# Reading an antibody interface on HypC, one variant at a time

The target is HypC from Vibrio, the hydrogenase isoenzymes formation protein, a small protein that helps assemble the metal center of nickel-iron hydrogenases.

Target sequence: MCLCIPSCVIEVRPDTQTALVETMGVVKEVSTHLIAEPVHVGEHLLIHVGFAISKIDQEEARKSLETYQKLMDEIDPEQAWIG

The binder is an antibody Fv, a heavy (H:) and a light (L:) variable domain, numbered sequentially along each chain: VH: QVQLVESGAEVKKPGSSVKVSCKASGGLSSINALSWVRQAPGRGLEWMGRFLFMLDDTNYAQNFPGRVTITADKSTSTVYMELRSLTSDDTAVYYCARDEDDTGMDVWGQGTMVTVSS VL: AIRMTQSPSTLSASVGDRVTITCRASQTIYHSLAWYQQKPGKAPKLLIYDASNLQSGVPSRFSGSGSGTEFTLTISSLQPDDFATYYCQQDSLFRPSTFGQGTRLEIK

Backbone model:
Amino acid sequence: MCLCIPSCVIEVRPDTQTALVETMGVVKEVSTHLIAEPVHVGEHLLIHVGFAISKIDQEEARKSLETYQKLMDEIDPEQAWIG
Amino acid sequence: QVQLVESGAEVKKPGSSVKVSCKASGGLSSINALSWVRQAPGRGLEWMGRFLFMLDDTNYAQNFPGRVTITADKSTSTVYMELRSLTSDDTAVYYCARDEDDTGMDVWGQGTMVTVSS
Amino acid sequence: AIRMTQSPSTLSASVGDRVTITCRASQTIYHSLAWYQQKPGKAPKLLIYDASNLQSGVPSRFSGSGSGTEFTLTISSLQPDDFATYYCQQDSLFRPSTFGQGTRLEIK
Repeated sequence: MCLCIPSCVIEVRPDTQTALVETMGVVKEVSTHLIAEPVHVGEHLLIHVGFAISKIDQEEARKSLETYQKLMDEIDPEQAWIG
Repeated sequence: QVQLVESGAEVKKPGSSVKVSCKASGGLSSINALSWVRQAPGRGLEWMGRFLFMLDDTNYAQNFPGRVTITADKSTSTVYMELRSLTSDDTAVYYCARDEDDTGMDVWGQGTMVTVSS
Repeated sequence: AIRMTQSPSTLSASVGDRVTITCRASQTIYHSLAWYQQKPGKAPKLLIYDASNLQSGVPSRFSGSGSGTEFTLTISSLQPDDFATYYCQQDSLFRPSTFGQGTRLEIK
């Protein structure tokens, strides 16, 4: 099952319509050309096949991370590592 | 589980076109993107292009200018790659592969040998 | 397009050896790198994604590291089944993808 975890904008490059996002320590460049509004550092984005397709508000991002953390806390500590 | 089954081997003359098919046994609804990758005998892997299902769009490698078209037929769960204006340099095995957002190309077709000769 | 350059092109090694293969990108690709293994007559097999994440079913002797422009694939103790050709790939899906030219790992 793929958890929906927000990607946080850490750098914006308006001249190429791209941004750097971080998801659980993994940094990737994504295209922002499908988002009409300016994208700002600290915002959260939904990413699909390398494209940002919508912004996620900060409260929804917090709830998603909270859900993920509860799931991780319920995993046996000896089996906590995923992969 | 997705399995990708490609169409059979083809022998083509220079100047003609080839259209290779890739059928997804689990349907296309769970696939985010699908790429075509070729490999000439004794050579490396060469990415050709991909179809992005949610966006209904494609992107292509620049070294096939205007020669490649990738399409999808959802009613038959099949993706097609057409390569036009064939030369002997296009002799290769052609693979389709599922592109996942964050797991690379994790499922591959068996490959389709296309031979271009007079 | 982002060029991917592997080194060495051919590597000779013995069973039990520790082996490293490198991949350099012409510009930063951050963590967007995958590694594949291919045996003659077979489709490639995904080993590593996001530079360092091991694909399910891949033996733990395989590992990946790096970010930005320089990446390595390491086999900690080479087994007979590991003699194959290895490819790196820039896998950002919004832009054209590219493979490295390959590294052939041979028995010494």

The site on HypC is largely strand surface. The light chain lies along the target's Val26 to Ser31, a stretch that mixes nonpolar side chains with the charged Lys28 and Glu29, and L:Tyr30 also reaches Arg13. The heavy chain covers a more nonpolar patch around Leu34, His48, Val49, Phe51 and Ile53. All structures and effects described here are computed from models of the interface; none is measured. Each variant is compared with the incumbent, the best design so far.

1. Take H:Leu55Ile with L:Asp50Asn. In CDR-H2, H:Leu55 packs against the target's Leu34 and Phe51; in CDR-L2, L:Asp50 touches Val26 and forms a salt bridge with Lys28. After these replacements, how well does this binder bind? Probably less well than the starting design, which remains the incumbent. The model settles on no trustworthy placement, so no new contacts can be read. One possible reason is that asparagine, being uncharged, gives up the salt bridge, but the pair was tried together.

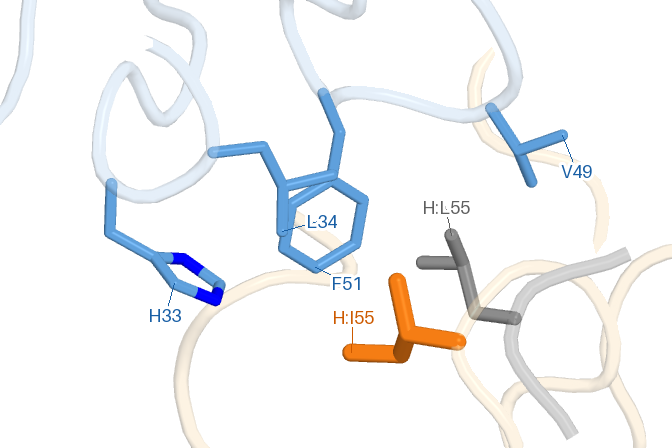
Close-up of H:Leu55Ile near the target's Leu34 and Phe51, with the old side chain gray, the new one orange and the target's residues blue. The close-ups each come from a single predicted structure, whose polar contacts are dashed; some don't hold up in repeat predictions, and the text doesn't count them.

2. Next come L:Ser56Ile and L:Phe94Leu. L:Ser56, in CDR-L2, has no steady target contact, while L:Phe94, in CDR-L3, spreads over Thr18, Glu29, Val30, Ser31, Gly50 and Phe51. How does this pair change affinity for the target? It probably raises it, and the variant becomes the incumbent. The contacts don't explain why: L:Ile56 still touches nothing steadily, L:Leu94 keeps only Glu29, Val30 and Ser31, and H:Leu52 and H:Leu55 lose some packing.

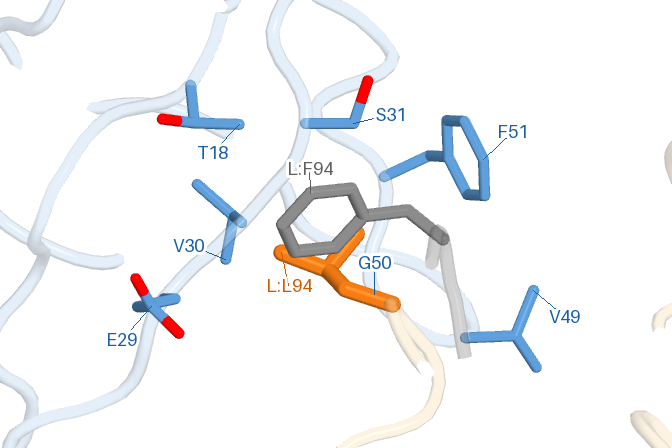
Close-up of L:Phe94Leu near the target's Glu29, Val30, Ser31 and Phe51.

3. Now L:Ser32Gly joins L:Leu94Tyr. L:Ser32, in CDR-L1, makes only marginal contact with Lys28; L:Leu94 packs on Glu29, Val30 and Ser31. Is this variant a predicted stronger or weaker binder than the incumbent? Weaker, so the incumbent stays. Yet L:Tyr94 regains the wide footprint of the original phenylalanine and adds hydrogen bonds to Glu29. The binder also shifts, and L:His31 loses Val26 and its hydrogen bonds with the backbone of Val27, a loss that may outweigh the gain.

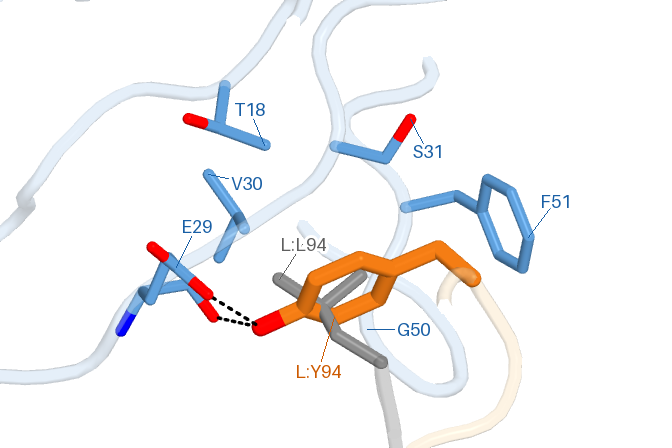
Close-up of L:Leu94Tyr near the target's Thr18, Glu29, Ser31 and Phe51.

4. Consider L:Ser32Asp with L:Leu93Asp. L:Ser32 again has only its faint contact with Lys28, and L:Leu93, in CDR-L3, packs on Val49. Could you be kind and say whether the binder now attaches to the target better than before? No, it is predicted to attach less well, and the incumbent holds. L:Asp32 does gain a salt bridge with Lys28, and L:Asp93 touches Val49 and Gly50. Perhaps a charged side chain suits nonpolar Val49 poorly.

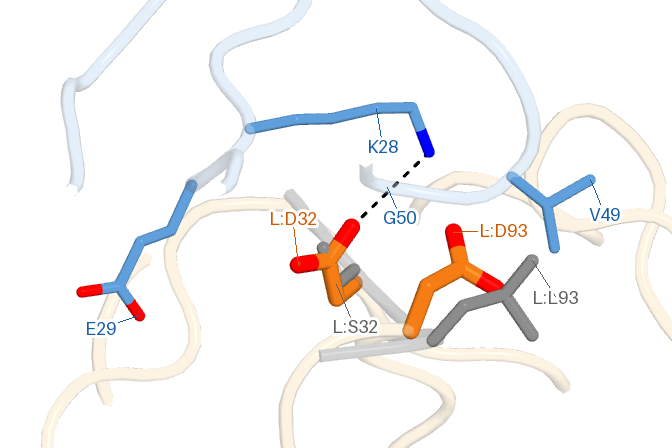
Close-up of L:Leu93Asp and L:Ser32Asp near the target's Lys28, Val49 and Gly50.

5. Here H:Asn32Tyr is paired with L:Asp50Glu. H:Asn32, in CDR-H1, packs on Val49; L:Asp50 touches Val26 and pairs with Lys28. What's the predicted binding verdict? Unfavorable: much weaker binding, and no change of incumbent. The placement can't be trusted. Glutamate keeps the negative charge, so loss of charge can't be the cause; the extra size of both new side chains may be.

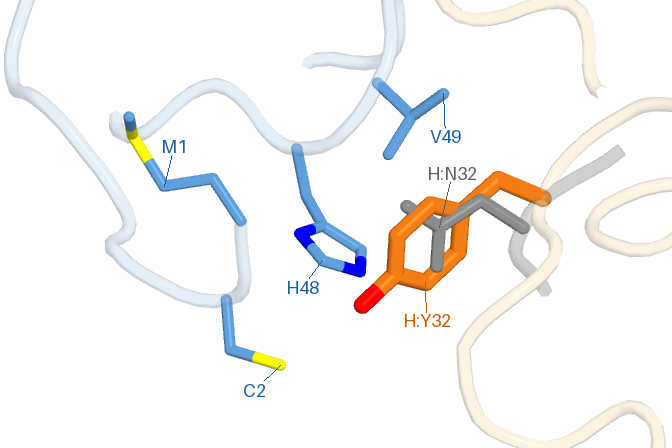
Close-up of H:Asn32Tyr near the target's His48 and Val49.

6. L:Tyr30Asn now accompanies L:Leu94Tyr. L:Tyr30, in CDR-L1, hydrogen-bonds to Arg13 and packs on Leu20, Val27 and Glu29; L:Leu94 covers Glu29, Val30 and Ser31. Does the pair leave binding unchanged? No, predicted binding goes down sharply, and the incumbent remains. No reliable pose emerges. Asparagine is smaller than tyrosine and has no ring, so it may leave Leu20 and Val27 poorly covered.

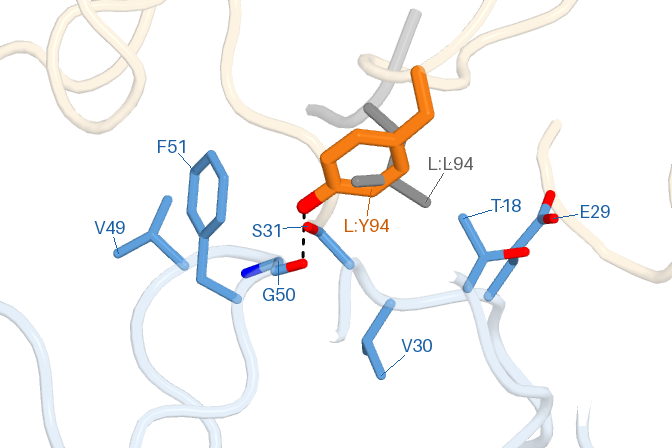
Close-up of L:Leu94Tyr near the target's Thr18, Glu29, Val30 and Phe51.

7. The replacements are L:Asp50Leu and L:Leu93Val. L:Asp50 holds Val26 and the salt bridge with Lys28, and L:Leu93 packs on Val49. How well does this binder bind after them? Probably less well than before, so the incumbent is kept. L:Leu50 still touches Val26 and L:Val93 still touches Val49, while H:Met54 gains Phe51 and H:Asp101 gains a salt bridge with Lys28. A likely weakness is that leucine can't make a polar partnership with Lys28.

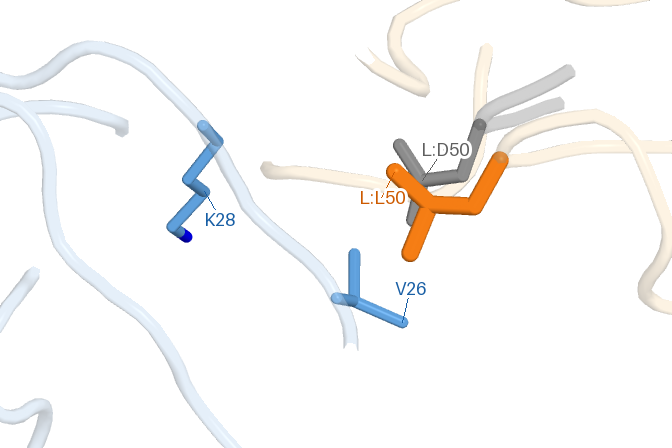
Close-up of L:Asp50Leu near the target's Val26 and Lys28.

8. L:Asp50Asn returns, this time with L:Leu94Tyr. The outgoing aspartate contacts Val26 and pairs with Lys28; the outgoing leucine packs on Glu29, Val30 and Ser31. How does the pair change affinity for the target? It probably raises it by a large margin, and this variant is the new incumbent. L:Asn50 keeps Val26 and hydrogen-bonds to Lys28. L:Tyr94 reaches Thr18, Gly50 and Phe51 as well, and hydrogen-bonds to Glu29. Tyrosine may suit this mixed surface because it is both aromatic and polar, though the two replacements aren't separated.

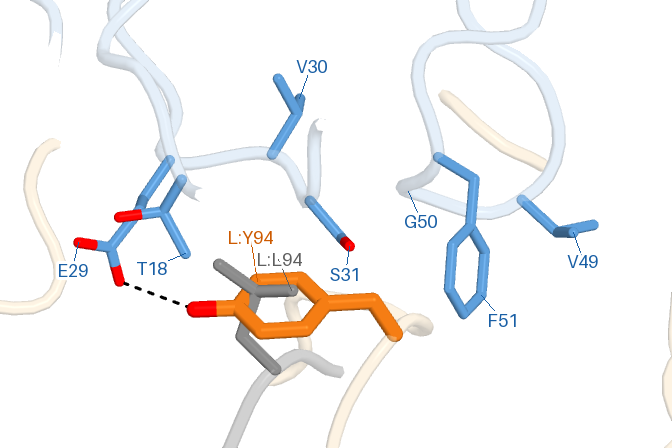
Close-up of L:Leu94Tyr near the target's Thr18, Glu29, Gly50 and Phe51.

9. Try L:His31Asn together with L:Ile56Ser. L:His31, in CDR-L1, packs on Val26 and Val27 and hydrogen-bonds to the backbone of Val27 through both its side chain and its own backbone. L:Ile56 now packs on Ile75 and Pro77. Is this variant a predicted stronger or weaker binder than the incumbent? Far weaker, and it is set aside. With no dependable pose, the reason stays open; both new side chains are smaller and may cover less nonpolar surface.

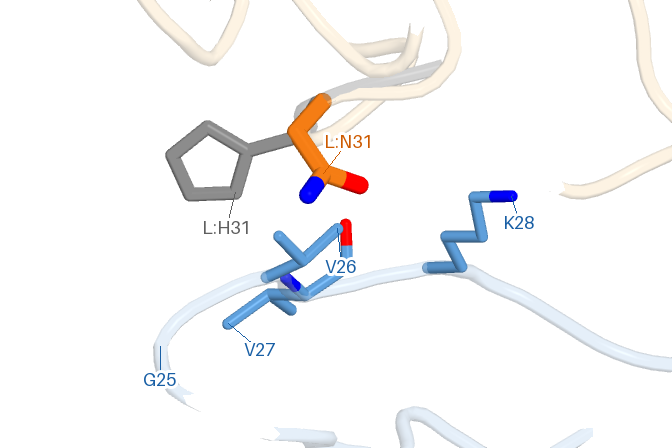
Close-up of L:His31Asn near the target's Val26 and Val27, with the variant laid onto the earlier design's pose.

10. On the heavy chain, H:Ala33Lys meets H:Asp102His. H:Ala33, in CDR-H1, only grazes Val49, and H:Asp102, in CDR-H3, packs on Ile5. Could you be kind and say whether the binder attaches better with both in place? No, it is predicted to attach much less well, and the incumbent stands. The model gives no secure placement. A long, charged lysine beside nonpolar Val49 is one plausible problem.

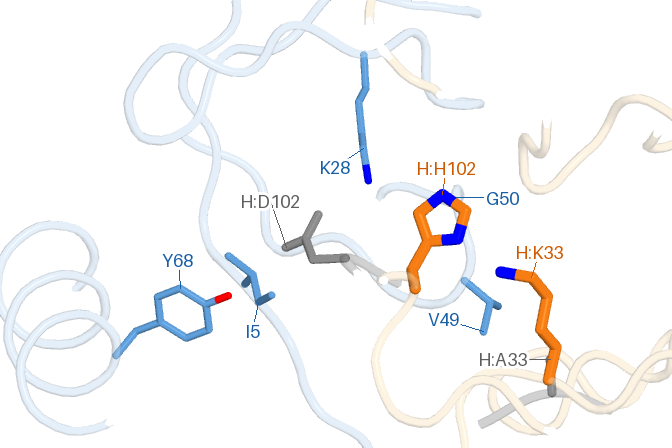
Close-up of H:Asp102His and H:Ala33Lys near the target's Ile5 and Val49, with the variant laid onto the earlier design's pose.

11. Two tyrosines go at once: L:Tyr30Gln and L:Tyr94Val. The first hydrogen-bonds to Arg13 and packs on Leu20, Val27 and Glu29; the second spans Thr18 to Phe51 and hydrogen-bonds to Glu29. What's the predicted binding verdict? Unfavorable: far weaker binding, with the incumbent unchanged. The binder shifts. L:Gln30 keeps only Leu20 and Val27, and L:Val94 only Glu29, Val30 and Ser31. Losing two aromatic side chains and their hydrogen bonds probably costs more than H:Asn32 gains with a hydrogen bond to His48.

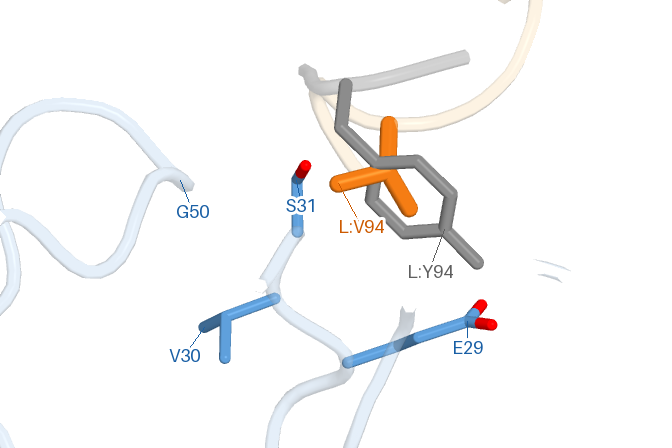
Close-up of L:Tyr94Val near the target's Glu29, Val30 and Ser31, with the old binder laid onto the new pose.

12. H:Ser30Trp is combined with L:His31Tyr. H:Ser30, in CDR-H1, has no steady target contact, whereas L:His31 packs on Val26 and Val27 and hydrogen-bonds to the backbone of Val27. Does the pair leave binding unchanged? No, predicted binding goes down steeply, and the incumbent is retained. No pose is reliable enough to interpret. Both new side chains are bulkier, and one or both may fit badly.

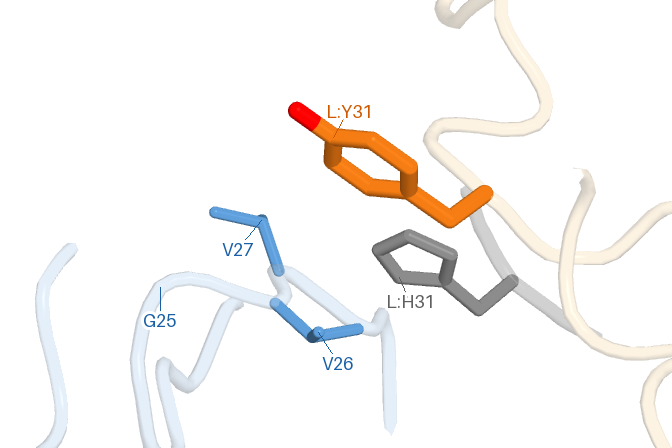
Close-up of L:His31Tyr near the target's Val26 and Val27.

13. Here are H:Asp102Ala and L:Tyr30Leu. H:Asp102 packs on Ile5; L:Tyr30 hydrogen-bonds to Arg13 and packs on Leu20, Val27 and Glu29. After both, how well does this binder bind? Probably much less well than before, so nothing is carried forward. The model finds no firm placement. Leucine is nonpolar and can't replace tyrosine's hydrogen bond to Arg13, which may contribute.

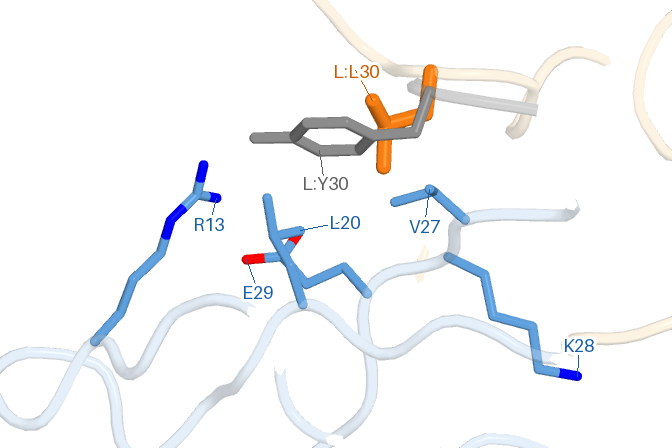
Close-up of L:Tyr30Leu near the target's Arg13, Leu20, Val27 and Glu29.

14. H:Leu52Trp comes with L:Leu93Val. H:Leu52, in CDR-H2, packs on Val49 and Phe51, and L:Leu93 packs on Val49. How does the pair change affinity for the target? It probably lowers it, and the incumbent keeps its place. The contacts don't show why: H:Trp52 retains both neighbors and adds a hydrogen bond to the backbone of Val49, L:Val93 still touches Val49, and H:Asn32 gains Val49 too.

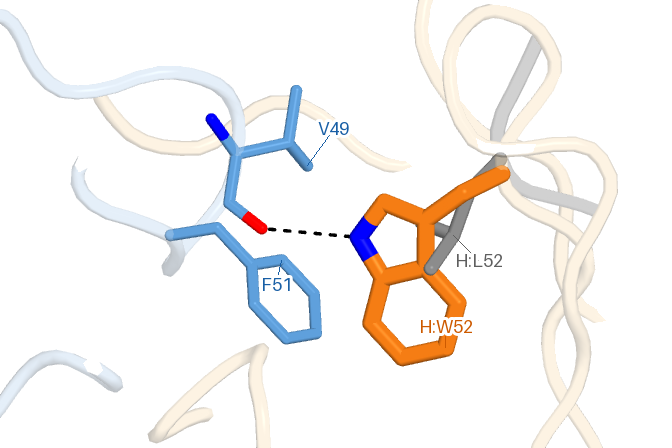
Close-up of H:Leu52Trp near the target's Val49 and Phe51.

15. H:Ser29Tyr is tested with L:Tyr30Phe. H:Ser29, in CDR-H1, has no steady target contact; L:Tyr30 has its hydrogen bond to Arg13 and its packing on Leu20, Val27 and Glu29. Is this variant a predicted stronger or weaker binder than the incumbent? Much weaker, and the incumbent survives. The pose is again unreliable. Phenylalanine keeps the ring but lacks the hydroxyl, so losing the bond to Arg13 may matter, unless the new H:Tyr29 is to blame.

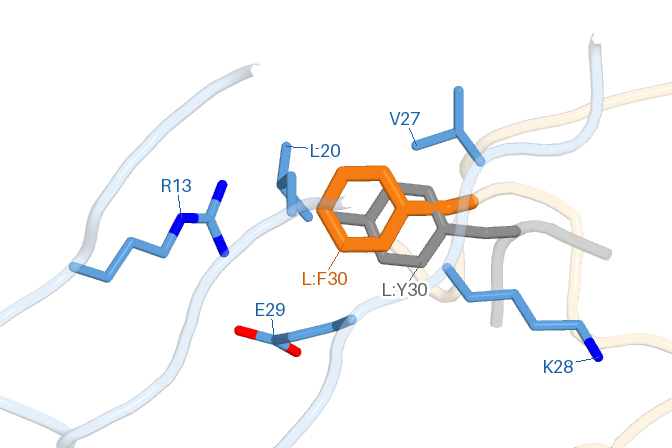
Close-up of L:Tyr30Phe near the target's Arg13, Leu20, Val27 and Glu29.

16. L:Tyr30Arg and L:Ser32His both fall in CDR-L1. L:Tyr30 contacts Arg13, Leu20, Val27 and Glu29, and L:Ser32 has little more than a brush with Lys28. Could you be kind and say whether the binder now attaches to the target better? No, it is predicted to attach far less well, and the incumbent is unmoved. No placement is dependable. An arginine here would bring positive charge toward the target's Arg13, a plausible source of repulsion.

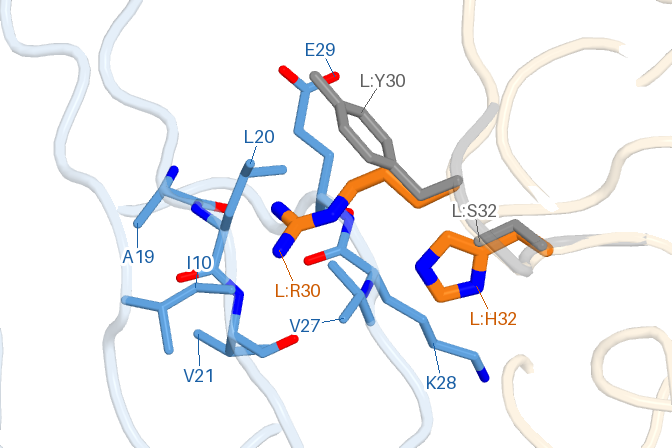
Close-up of L:Tyr30Arg and L:Ser32His near the target's Leu20, Val27, Lys28 and Glu29, with the variant laid onto the earlier design's pose.

17. Finally, H:Leu52Met and H:Asp102Trp. H:Leu52 packs on Val49 and Phe51, and H:Asp102 on Ile5. What's the predicted binding verdict? Favorable: stronger binding, and this variant becomes the incumbent. H:Met52 keeps both contacts, while H:Trp102 holds Ile5 and extends to Thr23, Met24 and Val26; H:Asp101 loses His48. The broad, aromatic tryptophan probably covers this mostly nonpolar patch better than a small charged side chain, though the pair isn't separated.

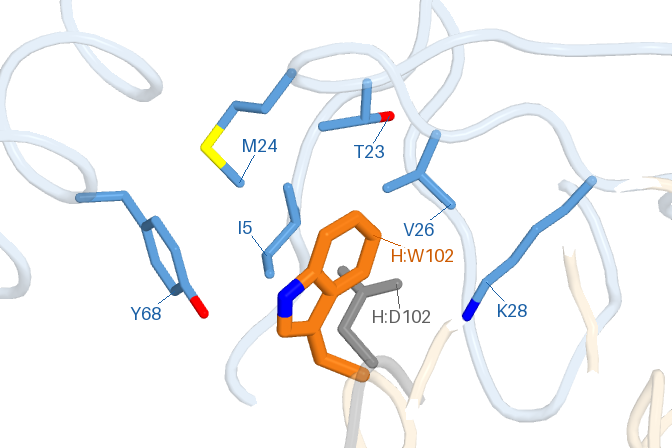
Close-up of H:Asp102Trp near the target's Ile5, Thr23, Met24 and Val26.

The last variant is the overall best, predicted to bind far better than the starting design. It carries H:Leu52Met, H:Asp102Trp, L:Asp50Asn, L:Ser56Ile and L:Phe94Tyr: VH: QVQLVESGAEVKKPGSSVKVSCKASGGLSSINALSWVRQAPGRGLEWMGRFMFMLDDTNYAQNFPGRVTITADKSTSTVYMELRSLTSDDTAVYYCARDEDWTGMDVWGQGTMVTVSS VL: AIRMTQSPSTLSASVGDRVTITCRASQTIYHSLAWYQQKPGKAPKLLIYNASNLQIGVPSRFSGSGSGTEFTLTISSLQPDDFATYYCQQDSLYRPSTFGQGTRLEIK

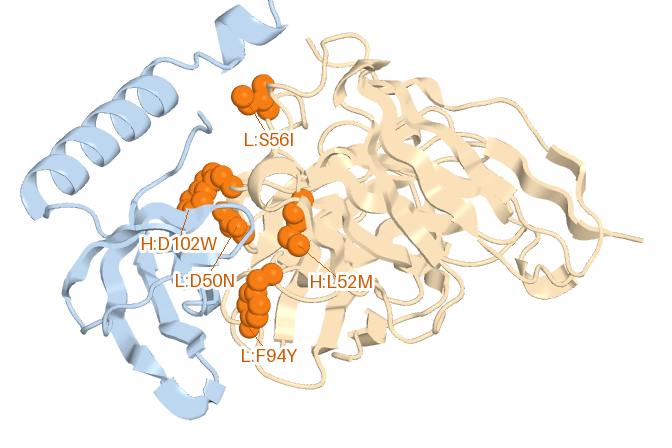
The whole final complex, with the target pale blue, the binder pale orange and the side chains that differ from the start shown as orange spheres.

What does this target want from a binder? On the light chain, the predictions favor tyrosine at L:30, where every substitute tried belongs to a much weaker pair, and histidine at L:31, where asparagine and tyrosine both do. At L:94 they favor tyrosine, whose ring and hydrogen bond suit the strand around Glu29, although it succeeds only alongside L:Asn50. L:50 seems to want a compact polar side chain that can reach Lys28; leucine and glutamate sit in losing pairs, and so does asparagine when joined to H:Ile55. Leucine at L:93 and isoleucine at L:56 are the choices to keep.

On the heavy chain, a flexible nonpolar side chain at H:52 and a large aromatic one at H:102 look favorable against the nonpolar patches around Val49 and Ile5. The predictions advise against lysine at H:33, tyrosine at H:32, and bulky aromatics at H:29 or H:30. Since replacements always came in pairs, each of these lessons is a lead to test singly, not a settled rule.